# Changing a nanobody against an HPr family phosphocarrier protein

The target was an HPr family phosphocarrier protein from Bacillaceae.

Target sequence: MIIPFQFKEKDDVVKLNKIATNYSFDIWIHNDDQMVDAKTILALYTLPFNKELKLVFDNDVNSRLLVEEMRLFVKRRK

Starting nanobody, numbered sequentially along its chain: EVQVVESGGGLVQPGGSLRLSCAASGFPPSSRILMMGWYRQAPGNQHERVAIIFEYGSTDYPDSVKGRFTISRDNAKNTGYLQMNSLKSEDTAVYYCATWIRDRPAFATRYWGQGTQVTVSS

Predicted complex (target, then binder):
């Protein structure tokens, strides 16, 4: 599963990390140059703001709640 | 140490096909390849992404190759493939494989191959 998103504000990093830490499966963030663990807050601060990022995780896991949370996360930021 | 080796490049006429391979080795058994990608560079240009594939099969392509190129991977062999169909002269470039290998808890390290030349010319 690949979900596009961006960090617009500093609080977005903390919010994304809190979403990611609720799930037992691996969640990664990718932008062609970097691939970092979404559950490690310090790694997330190495990612650029206002540029497209990709949230990457397995489709076969029970991820429907994560998908919904990410939809809301992206919607609130527009 | 970690080695990424591309193969399958060559000279082909427009409309033809090539299949590129990318073999990764030399990483610890506890690590794994999270993502594989193909990038290309023509002389005087920056690298362009042409395909990526995540370890569970999700893919992404730019519009310039969508429908013509297909990325795949064989996780048991640590090998990725790029099937290139309906090749055009604009596809002429050096093609590089990239792999992202989880070798630290919070990061995957990107490893590049040395490149394989693809030339589409009549």
């Amino acid at each position: 599963m690949i979900i596009p998103f961006q960090f617009k504000e500093k609080d977005d990093v903390v919010k994304l990390n809190k979403i990611a830490t609720n799930y037992s499966f691996d969640i990664w963030i990718h932008n062609d140059d970097q691939m970092v663990d979404a559950k490690t807050i310090l790694a997330l601060y190495t990612l650029p703001f206002n540029k497209e990022l990709k949230l990457v995780f397995d489709n076969d896991v029970n991820s429907r709640l994560l998908v919904e949370e990410m939809r809301l996360f992206v919607k609130r930021r527009k | 140490e970690v080695q990424v080796v591309e193969s399958g490049g060559g000279l082909v006429q427009p409309g033809g096909s090539l299949r590129l391979s990318c073999a990764a080795s030399g990483f610890p058994p506890s690590s794994r390849i999270l993502m594989m990608g193909w990038y290309r560079q023509a002389p005087g240009n920056q690298h362009e992404r042409v395909a990526i594939i995540f370890e569970y099969g999700s893919t992404d392509y730019p519009d310039s190759v969508k429908g013509r190129f297909t990325i795949s991977r064989d996780n048991a062999k640590n090998t990725g493939y790029l099937q290139m169909n309906s090749l055009k002269s604009e596809d002429t470039a050096v093609y590089y494989c990239a792999t992202w290998i989880r070798d630290r808890p919070a990061f995957a390290t990107r490893y590049w191959g040395q490149g394989t030349q693809v030339t589409v010319s009549s």

All structures and binding outcomes here were predicted by computation, and none was measured in an experiment.

## S58H/A106L

The first candidate, S58H/A106L, was expected to hurt binding badly. In the starting nanobody, S58 in CDR2 hydrogen-bonded to the backbone of target M1 and rested against I2. A106 in CDR3 formed a backbone hydrogen bond with target D37 and touched T40. The candidate could not be placed reliably on the target, and neither change could be blamed alone.

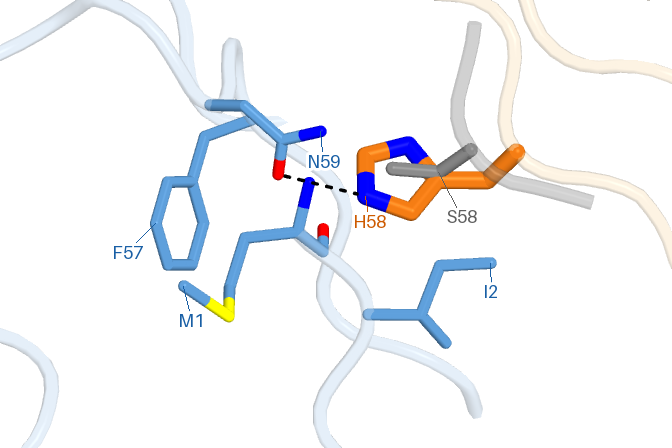
S58H near target M1, I2, F57 and N59, with the old side chain gray, the new one orange and target residues blue. In every panel, a dashed line is a polar contact in that particular model; the description keeps to bonds found in a majority of the models.

## L34F

L34F, in CDR1, was expected to hurt. Phenylalanine lay against target W28 and M35, as leucine had, but neighboring contacts shifted. Binder M35 lost target M35 and V56, while CDR2 gained some contacts and lost another. The larger ring may have disturbed the surrounding fit.

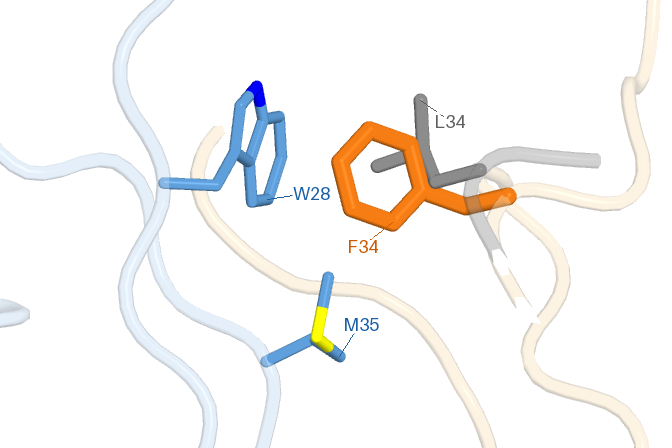
L34F beside target W28 and M35.

## R32Y

Little difference was expected from R32Y. The CDR1 arginine had formed a salt bridge with target D26, whereas tyrosine found no lasting contact. That charge pair apparently contributed little.

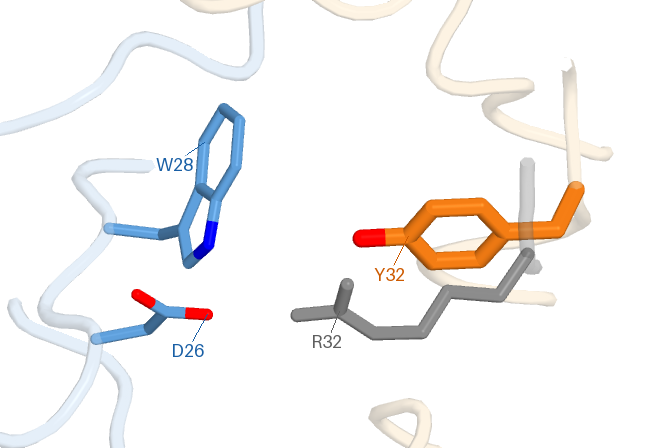
R32Y with target D26 and W28.

## M35I/A106G

Together, M35I/A106G were expected neither to help nor to hurt. In CDR1, isoleucine kept methionine's contacts with target H30 and M35 but lost V56. In CDR3, glycine gave up target T40 while preserving the backbone bond to D37, which needs no side chain.

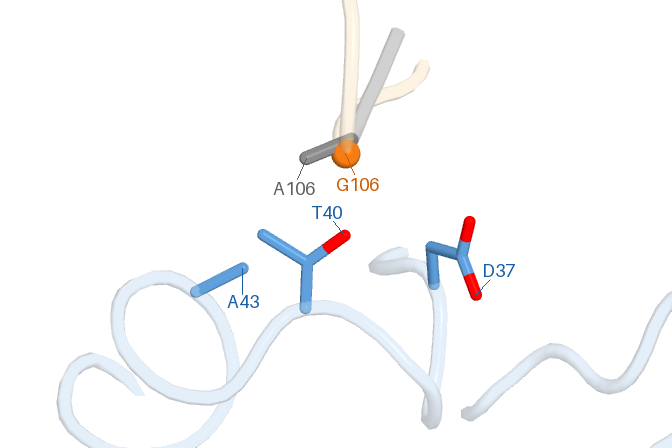
A106G with target D37, T40 and A43.

## M35Y/F54D

M35Y/F54D was expected to hurt severely. Binder M35 had nestled against target H30, M35 and V56, and F54 in CDR2 had covered target W28, M35, V56 and F57. The pair brought both bulk and charge to this largely hydrophobic patch, but no dependable complex emerged to show what mattered.

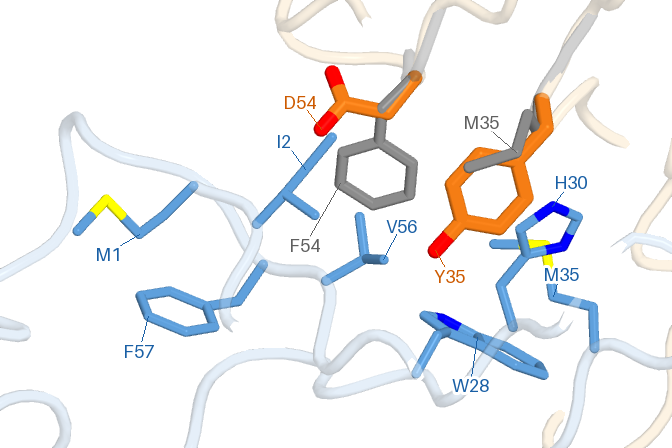
M35Y/F54D laid onto the earlier design's pose, among target residues including W28, H30, M35, V56 and F57.

## D60Y/F107D

Heavy damage to binding was expected from D60Y/F107D, and the candidate's position on the target was uncertain. D60 in CDR2 had only grazed target K54, while F107 in CDR3 had sat on target V36 and A43. Putting a charge against those nonpolar residues could have been costly, though the changes were not tested separately.

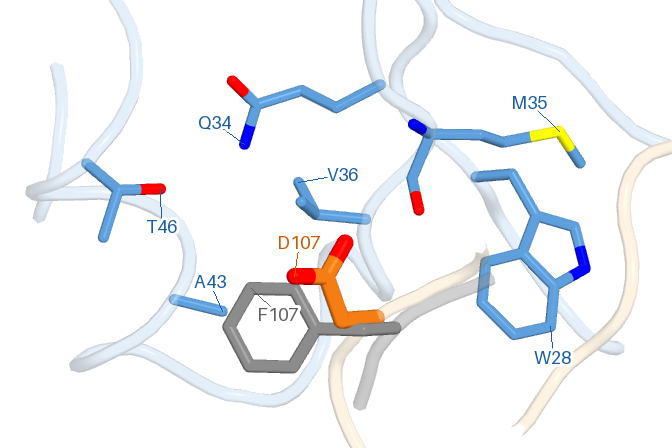
F107D among target residues including V36, A43 and T46.

## I52Q

I52Q was expected to leave binding about the same. The CDR2 isoleucine had just brushed target H30, and glutamine hydrogen-bonded to both H30 and K54. Nearby packing shifted, however, and framework Y39 lost its hydrogen bond to target D32, so gains and losses may have canceled. The starting nanobody remained the current lead.

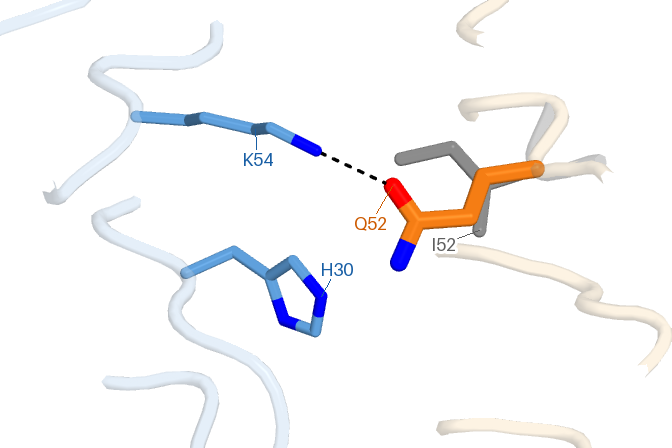
I52Q with target H30 and K54.

## M35I/E55L

M35I/E55L was expected to help, and it became the current lead. Binder I35 touched target H30 and M35, without methionine's contact with V56. Position 55, in CDR2, made no persistent target contact as either glutamate or leucine.

These contacts did not explain the gain. Removing a negative charge may have mattered, since M35I had been neutral alongside A106G, but neither change was tried alone.

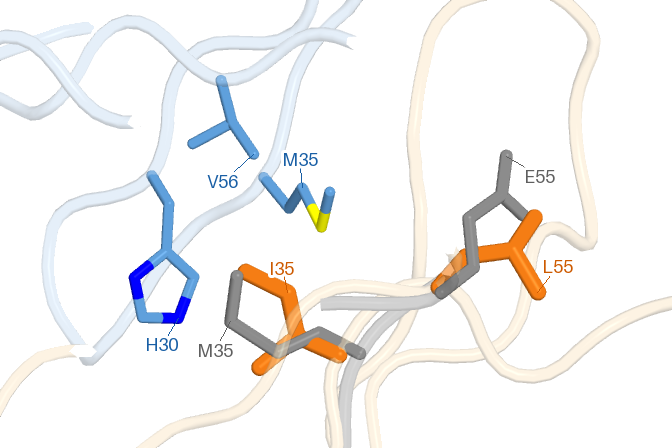
M35I/E55L with target H30, M35 and V56.

## F107Y

Adding F107Y was expected to help, so the change was carried forward. In the current lead, the CDR3 phenylalanine had lain against target V36, A43 and T46. Tyrosine retained V36 and A43. It preserved an aromatic ring suited to that nonpolar surface, but no new contact accounted for the benefit of its hydroxyl.

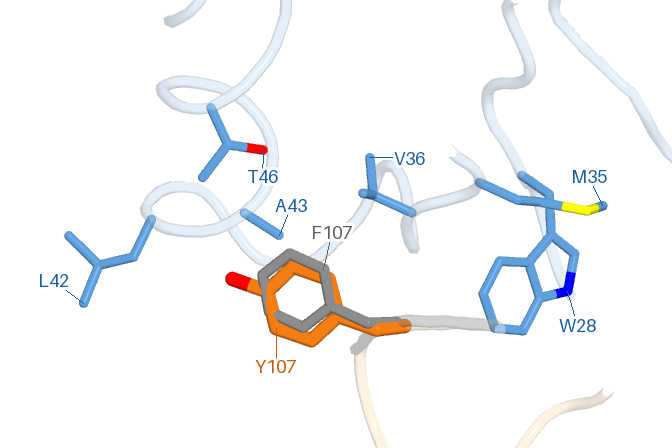
F107Y among target residues including V36, A43 and T46.

## A108G

A108G was expected to hurt and was dropped. This CDR3 position kept its backbone hydrogen bond with target M35 but no longer packed against that residue. Binder I52 also lost target H30, and binder F54 lost F57. Alanine's methyl group probably filled a small space and helped steady the loop.

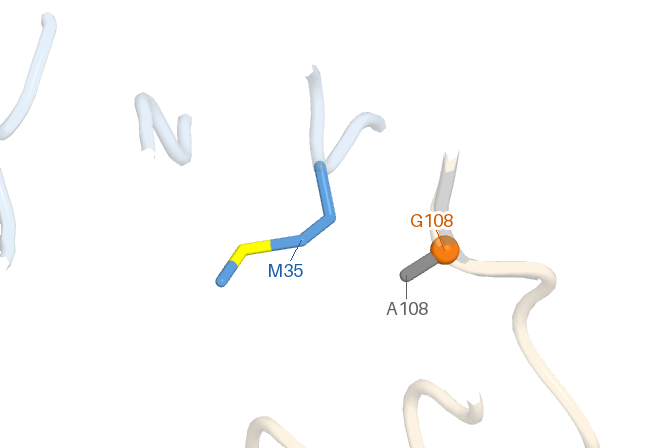
A108G beside target M35.

## F54D

On its own, F54D was expected to help, and it joined the current lead. Phenylalanine had been touching target V56 and F57. Aspartate kept V56, reached I2 and hydrogen-bonded to the backbone of target M1, while binder Y56 picked up the contact with F57.

A short polar side chain apparently suited this spot beside the target's N terminus. The earlier result for M35Y/F54D may therefore have reflected M35Y, the combination or the different parent design.

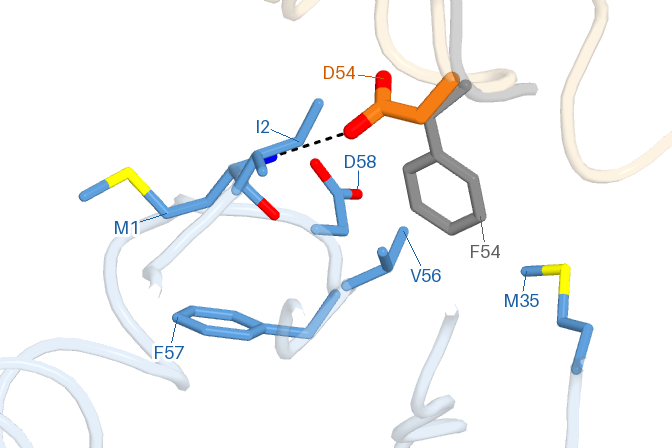
F54D among target residues including M1, I2, V56 and F57.

## A106L

Tried singly, A106L was expected to hurt, leaving the current lead in place. Leucine preserved both alanine's backbone bond to target D37 and its contact with T40, so the contacts offered no clear reason for the loss.

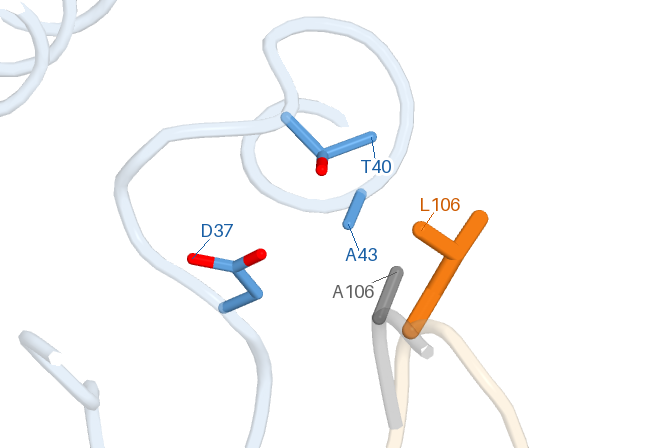
A106L with target D37, T40 and A43.

## A106G

No appreciable effect was expected from A106G, and alanine stayed. Glycine again held the backbone bond to target D37 while losing T40, suggesting that side-chain packing mattered less here than at binder position 108.

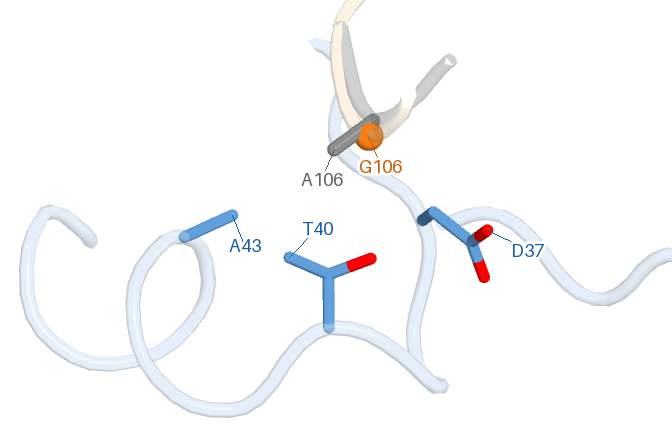
A106G beside target D37, T40 and A43.

## R102T

R102T was expected to be roughly neutral and was not kept. Threonine leaned on target W28, as the CDR3 arginine had. That contact seemed to require neither a long side chain nor a positive charge.

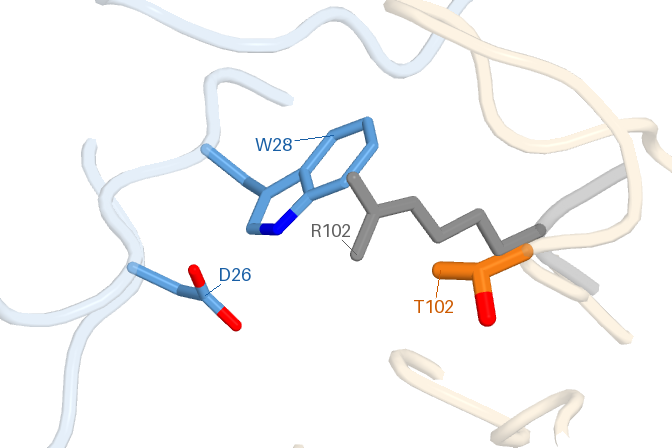
R102T with target D26 and W28.

## P105S/A106Y

With P105S/A106Y, expected binding hardly moved, and the current lead stood. Serine, like proline, only skimmed target W28 and D37. Tyrosine maintained the backbone bond to D37 and the contact with T40. Elsewhere in CDR3, W100 gained target D33 and Y107 lost target A43. Tolerance of tyrosine, at least beside serine, argued against size alone explaining the A106L result.

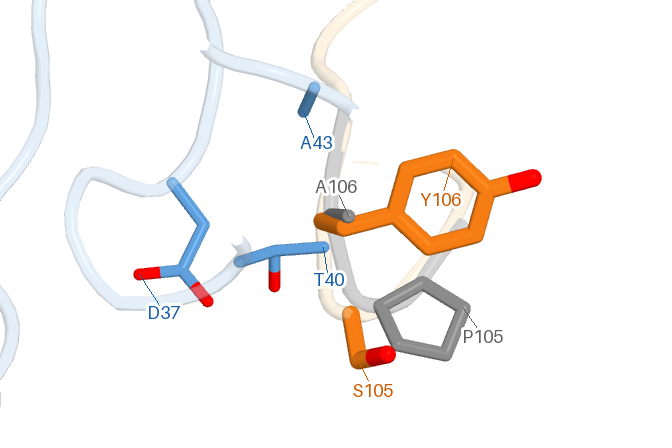
P105S/A106Y with target D37, T40 and A43.

## D60Q

D60Q was expected to hurt and was set aside. In the current lead, binder D60 formed a salt bridge with target K54. Glutamine still touched that lysine and also reached target I2, but a neutral amide cannot replace the charge pairing, whose loss was the likely cost.

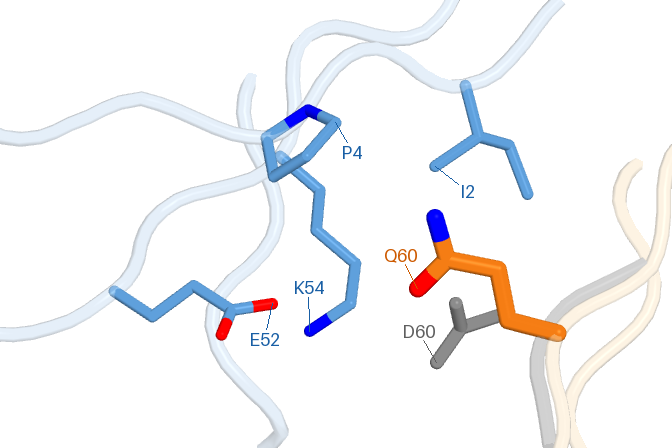
D60Q with target I2, P4, E52 and K54.

## I52V

The change I52V was expected to hurt, so isoleucine remained. Binder I52 had by now settled against target K54, whereas valine made only glancing contact with target I2, H30 and D32. Reach may have mattered, since the longer glutamine had engaged K54 and been tolerated in the starting design.

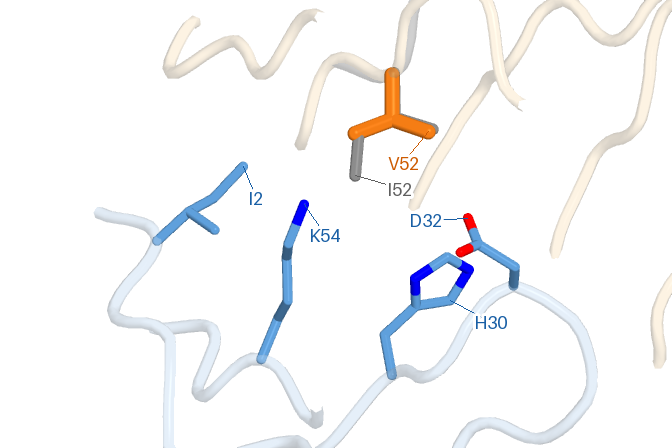
I52V with target I2, H30, D32 and K54.

## M35I/F54D/E55L/F107Y

The best design overall carried M35I/F54D/E55L/F107Y. Together these changes were expected to help greatly relative to the start, and the interface was modeled with confidence.

Final sequence: EVQVVESGGGLVQPGGSLRLSCAASGFPPSSRILIMGWYRQAPGNQHERVAIIDLYGSTDYPDSVKGRFTISRDNAKNTGYLQMNSLKSEDTAVYYCATWIRDRPAYATRYWGQGTQVTVSS

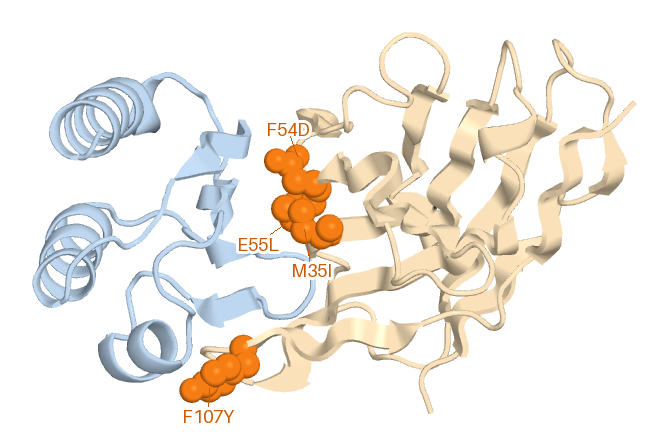
The final complex, with the target pale blue, the binder pale orange and the side chains changed by M35I/F54D/E55L/F107Y as orange spheres.

## What the predictions favored

The predictions favored a CDR3 that paired its backbone with the target's, through binder A106 to target D37 and binder A108 to target M35. Alanine was preferred over glycine at 108, and tyrosine over phenylalanine at 107, against target V36 and A43. Binder L34, I35 and W100 supplied hydrophobic packing across target W28, H30 and M35, with I35 also reaching V56 in the final model.

Around that patch, the favored contacts were largely polar. Binder D54 and S58 hydrogen-bonded to the backbone of target M1. Target K54 was best served by a negative charge at binder position 60 and the reach of isoleucine at 52. Binder Y39, R49 and R110 engaged the acidic target loop at D32 and D33, though they were never varied. Leucine at binder position 55 accompanied a gain without a steady contact, while positions 32 and 102 tolerated the replacements tried.

The predictions argued against phenylalanine at binder position 34, leucine at 106, shortening 52 or 108, and removing the charge at 60. They argued most strongly against the pairs S58H/A106L, M35Y/F54D and D60Y/F107D, although F54D showed that a change from a damaging pair could be favored in another setting.